The binder covers a surface of the ribonuclease VapC where the N-terminal segment, several loops and neighbouring helices present hydrophobic side chains, exposed backbone and charged groups.

Target sequence: MSFFIADTSAIIAAYDRAADLHERAREFLATSVAVVSPLVLDEVDHLLVARFGKDRRTADLVLDDLLTSAEEGAVLVPLVDRDDLRVAQKIIGQYRGLRLDLVDAVTVVLAERYLANDILTLDEKDFRAIRPLIPAHPSFRLLLQGD

Starting design, a 94-residue minibinder: SDDEERYARRLDELKVAEWRRSLKKVSRRNGGRELDDDDYDEVRELQLEGFEKAAEYYQKKFGMSDELRDEIIDEFREGDLDLDDLRRIVRRFR

Folding the sequences together gives this model.
Amino acid sequence: MSFFIADTSAIIAAYDRAADLHERAREFLATSVAVVSPLVLDEVDHLLVARFGKDRRTADLVLDDLLTSAEEGAVLVPLVDRDDLRVAQKIIGQYRGLRLDLVDAVTVVLAERYLANDILTLDEKDFRAIRPLIPAHPSFRLLLQGD
Amino acid sequence: SDDEERYARRLDELKVAEWRRSLKKVSRRNGGRELDDDDYDEVRELQLEGFEKAAEYYQKKFGMSDELRDEIIDEFREGDLDLDDLRRIVRRFR
């Protein structure tokens, strides 16, 4: 059992029974400890509200479940401070061709912070191109593609 | 220094995270049954393994001495260390 970093796409899939990778995302959440950025929580909230016609019910339920899981220790929602954000800004600059947003870059920072190589994401293209900050890790392991 | 404080904060964070991960691992293998003393000993051993890796990684990243790293690991083996404990140990080696 290891740490993995879950991005917005993976969290949405884990809470959407109609998603193709729903069951696989749920299985990783059940067997390992997910690290979820506070920025991802904000992004999940906005996307779910938009998806359901500005009805907050689903977003509220998902946020409550994630925060309850964090209180129980099944999920980690770490603090992200100014130094973390400065490193994220540098990553965005290093990979300008990928057009990374801050949330993606913070995912890379958190991977180093938890000594994790595993990313749970449906958006493999960007993370396949990014080199982890831990020198011993040449590339991320992308969990939803069956590697 | 900022690096000393960062070292203490990272170790406190990973101490908690490693406990939670190790607890989840042992609980799943135990089928969700109540954990006994031997199970909690296993959780602690797994936590120590993860903590040692974190202490080594962040020692190199923040430029802490081998002696400080070893002292923190040795004290953590003997008992729990909260953030104030970690700060005191780090500051003694300054």

All structures and outcomes here are computed predictions, untested by experiment. Each mutant is made from the best binder so far, the incumbent, and compared with it.

Is K to N at position 61 predicted to be enhancing, neutral or detrimental for affinity? Strongly detrimental. K61, on the binder's second helix, forms a salt bridge with target E112, whereas the mutant cannot be placed reliably on the target. Short, uncharged asparagine presumably cannot replace that pairing.

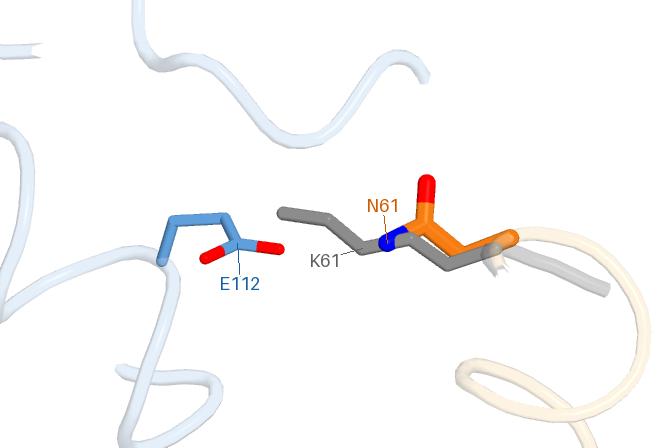
K to N at position 61 beside target E112, with the old side chain gray, the new one orange and target residues blue. Here and below, any dashes link polar atoms that lie close in one sampled model; the description keeps to bonds found in a majority of the models.

What is the binding verdict on A to M at position 17? Unfavorable: much weaker predicted binding. A17, on the binder's first helix, rests against target F3 and Y114. With methionine no dependable arrangement emerges, suggesting little room beside those rings.

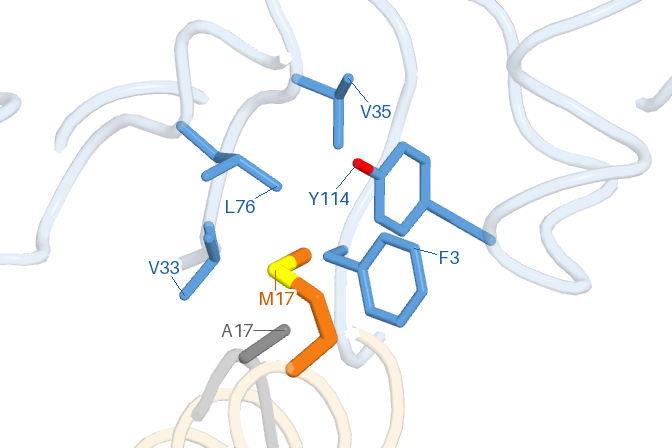
A to M at position 17, with target F3, L76 and Y114.

How does R to L at position 21 compare with the incumbent? It probably outperforms it, and is carried forward. Both side chains lie against target M1, S2, F3 and V33, a largely nonpolar patch that plausibly suits leucine better than charged arginine. Elsewhere, binder K24 gains contact with target T31, while binder E13 and Y58 each lose some contact.

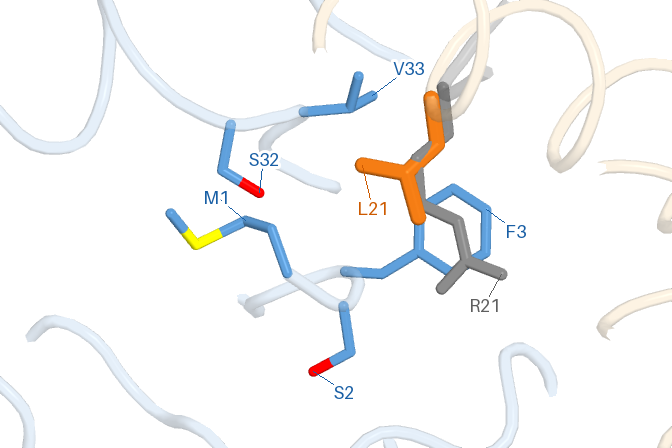
R to L at position 21, with target M1, S2, F3 and V33.

How should L to F at position 21 be classified? Detrimental to predicted affinity. Phenylalanine meets the same target residues as leucine, but binder K25 loses its contact with target M1. The rigid, bulkier ring may fit this patch less well.

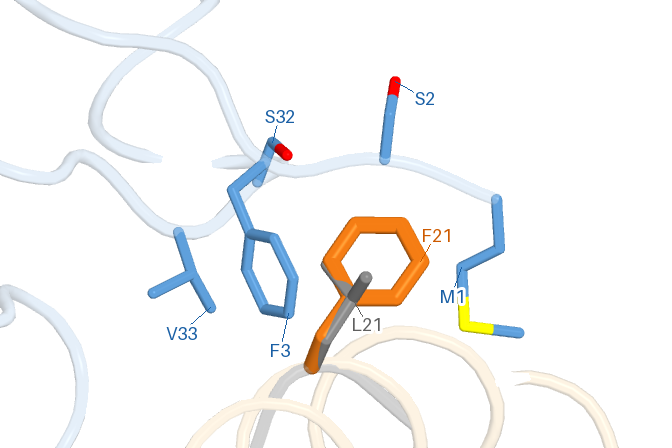
L to F at position 21, with target M1, S2, F3 and V33.

What is the verdict on A to M at position 17 with R to E at position 28? Unfavorable: binding is expected to be much weaker. Methionine keeps target F3 and Y114 and reaches L76, but binder E18 comes away from F3. Farther along the first helix, arginine leans on target T31, while glutamate only grazes A30 and T31. Methionine's earlier showing makes it a suspect, though both edits may contribute.

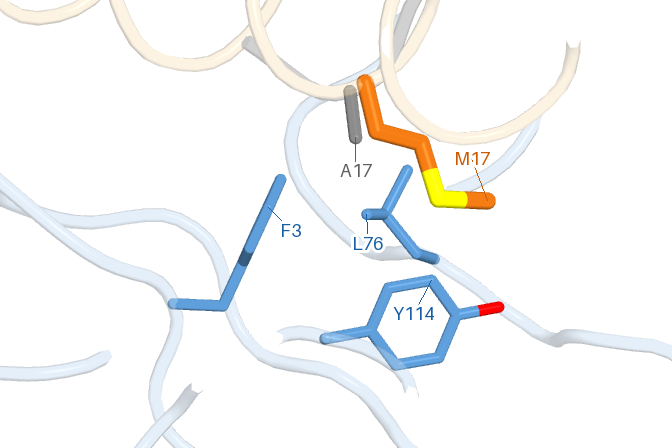
A to M at position 17, with target F3, L76 and Y114.

How does Y to L at position 58 fare against the incumbent? It probably underperforms. This second-helix tyrosine hydrogen-bonds to the backbone of target R113. Leucine lacks the hydroxyl and makes no lasting target contact. Binder R10 picks up a bond to that backbone, apparently without making up the loss.

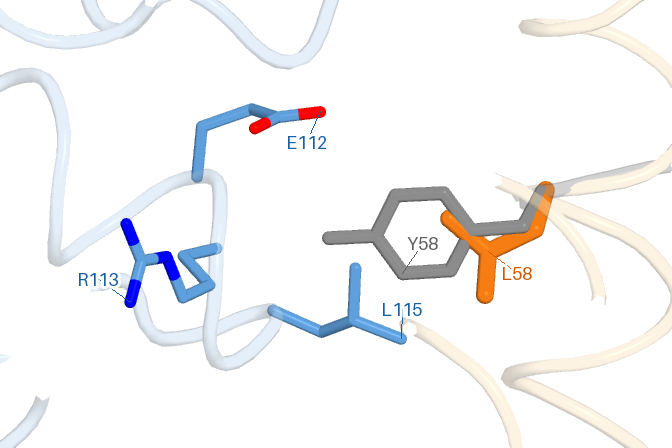
Y to L at position 58, with target E112, R113 and L115.

Is K to M at position 25 enhancing, neutral or detrimental? Strongly detrimental, by prediction. The first-helix lysine touches target M1, and the mutant finds no trustworthy binding position. The contacts do not explain why, since methionine could also make a nonpolar contact.

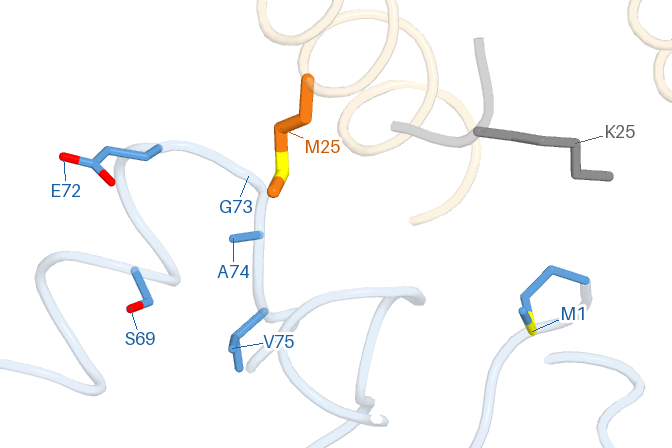
K to M at position 25, overlaid on the earlier design's pose, with target M1, E72 and G73.

What is the verdict on S to A at position 22 with R to L at position 28? Favorable: stronger predicted binding, and both edits join the incumbent. Neither residue at 22 steadily touches the target, and leucine at 28 keeps arginine's contact with target T31. Alanine may stabilize the first helix, or leucine may suit threonine's methyl group, but their effects cannot be separated.

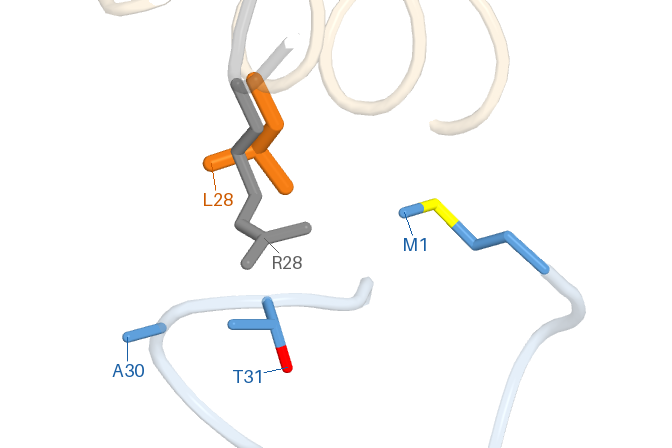
R to L at position 28, with target M1, A30 and T31.

How does A to T at position 17 with Y to L at position 58 compare? It probably falls far below the incumbent. Threonine adds target L76 to alanine's contacts, while leucine gives up hydrogen bonds to the backbone of target E112 and R113. The leucine was already unfavorable alone, and branched threonine may add crowding.

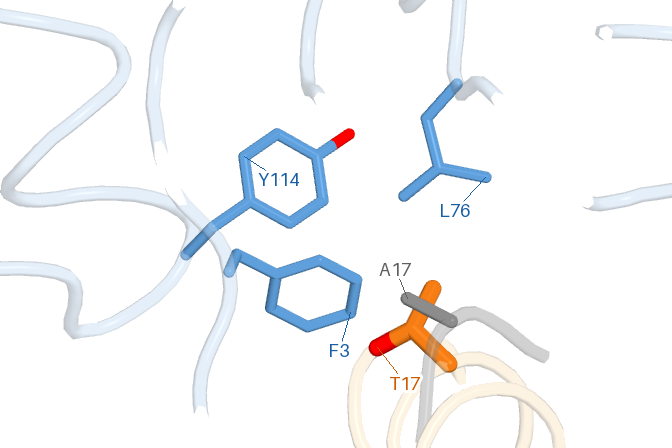
A to T at position 17, with target F3, L76 and Y114.

What effect does Y to N at position 57 have on predicted affinity? A strongly detrimental one. From the second helix, tyrosine hydrogen-bonds to target E112 and nestles against E112, L115 and I134. Asparagine retains only L115, and seems too short to span this partly hydrophobic site.

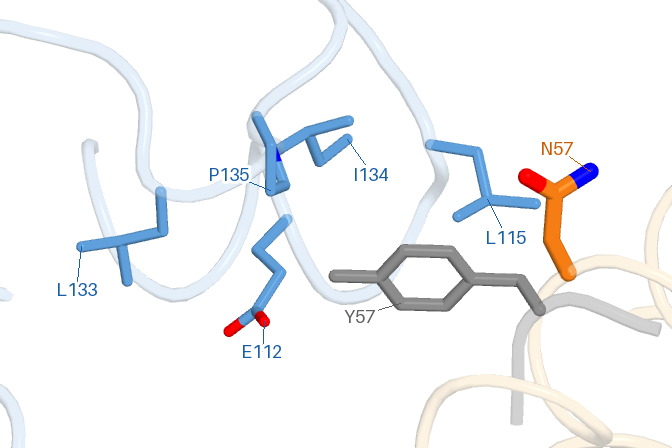
Y to N at position 57, with target E112, L115 and I134.

What is the verdict on E to Q at position 13 with K to R at position 24? Unfavorable: weaker modelled binding. Glutamate has a salt bridge to target R113 and a hydrogen bond to Y114, whereas glutamine merely brushes R113. Arginine keeps lysine's bonds to the backbone of target L29 and S32 and adds A30. Of these first-helix edits, glutamine looks costlier, though neither is tested alone.

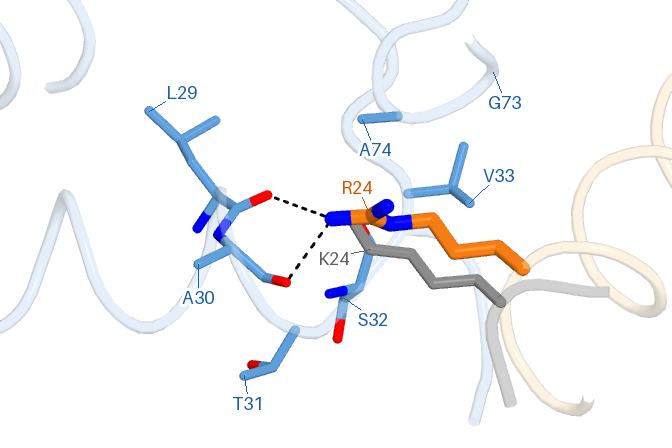
K to R at position 24, with target L29, A30, S32 and V33.

How does K to R at position 61 measure up? It probably matches the incumbent, so lysine stays. Either residue forms the salt bridge with target E112. Taken with the asparagine mutant, this suggests that positive charge is what matters here.

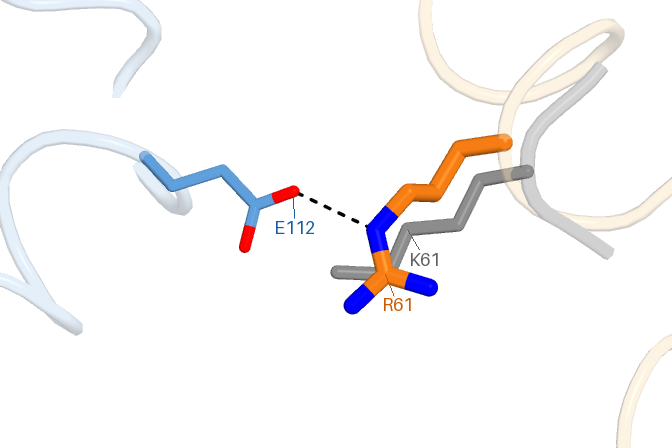
K to R at position 61, with target E112.

Is E to Y at position 18 enhancing, neutral or detrimental? Enhancing for predicted affinity, and this mutant becomes the incumbent. Both residues contact target F3 from the first helix, but an aromatic ring is plausibly a better partner for it than a carboxylate. Binder A22 and L46 also come to touch target M1, although some contacts lapse, including binder R10's salt bridge with target D84.

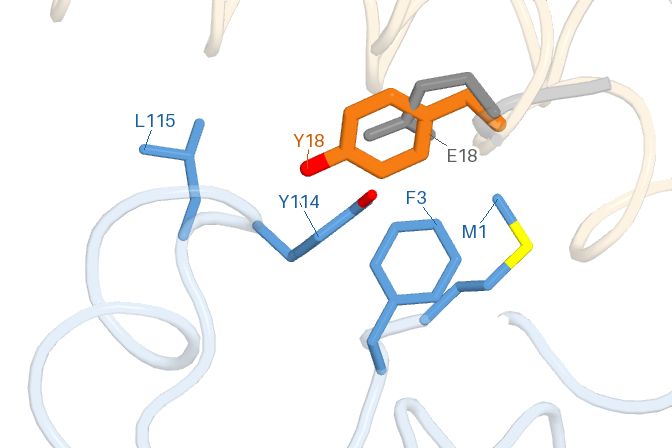
E to Y at position 18, with target M1, F3 and Y114.

What is the verdict on L to K at position 14 with A to G at position 17? Unfavorable: much weaker computed binding. Lysine keeps leucine's contact with target Y114 and adds a hydrogen bond to the R113 backbone. Glycine loses target Y114 and scarcely reaches F3 and L76. Lost packing, a floppier first helix or the new charge could each be responsible.

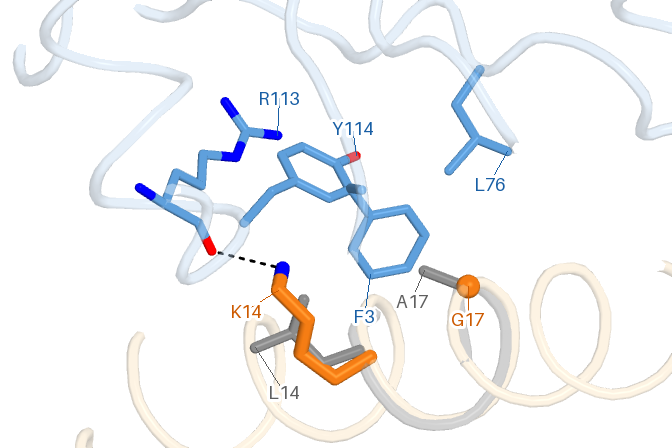
L to K at position 14 and A to G at position 17, with target F3, L76, R113 and Y114.

How does A to Y at position 22 compare with the incumbent? It probably underperforms by a wide margin. Alanine now sits against target M1, and with tyrosine the complex cannot be modelled with confidence. The ring may be too large for a spot that accepts serine or alanine.

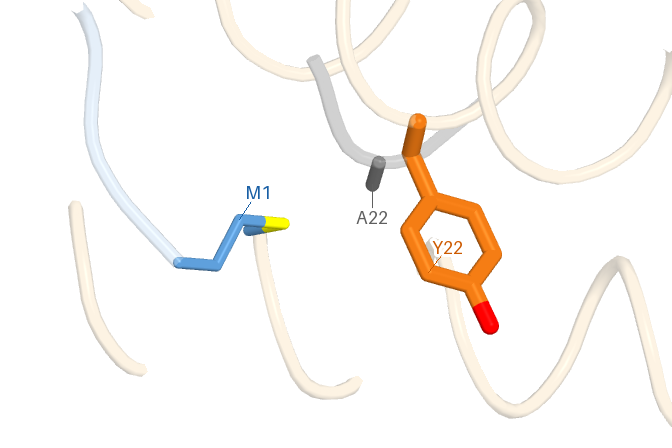
A to Y at position 22, overlaid on the earlier design's pose, with target M1.

How should L to A at position 21 with Y to T at position 57 be classified? Strongly detrimental to predicted affinity. Alanine still touches target M1, F3 and V33 but loses S2. Threonine keeps only target L115, losing E112 and I134. Both edits shrink interface side chains, and the second echoes the asparagine mutant at 57, but their shares are unknown.

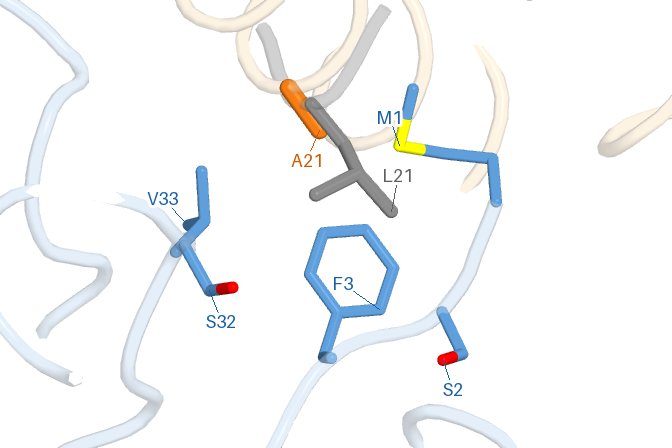
L to A at position 21, with target M1, S2, F3 and V33.

The best design overall carries E to Y at position 18, R to L at position 21, S to A at position 22 and R to L at position 28. It ranks far above the start, and its interface is predicted with confidence.

Final sequence: SDDEERYARRLDELKVAYWRLALKKVSLRNGGRELDDDDYDEVRELQLEGFEKAAEYYQKKFGMSDELRDEIIDEFREGDLDLDDLRRIVRRFR

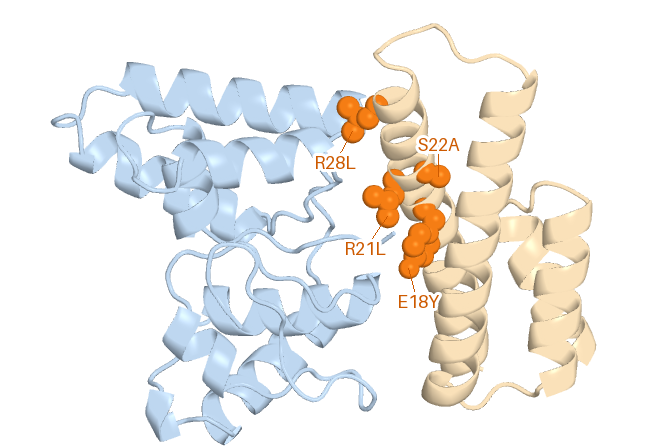
The whole final complex, with the target pale blue, the binder pale orange and side chains that differ from the start as orange spheres.

The predictions favor a first helix that offers nonpolar surface to the target's patch around M1, F3 and V33: tyrosine at binder position 18 and leucine at 21, with small alanines at 17 and 22. Binder L14 and L28 extend this face to target Y114 and T31. Around it, they favor keeping binder E13 paired with target R113, binder K24 bonded to the target backbone, and lysine at 25. On the second helix, they favor tyrosines at 57 and 58 for packing and hydrogen bonds, and lysine or arginine at 61 opposite target E112. They argue against replacing alanine at 17, placing aromatic rings at 21 or 22, shortening either second-helix tyrosine, or removing the charge at 25 or 61.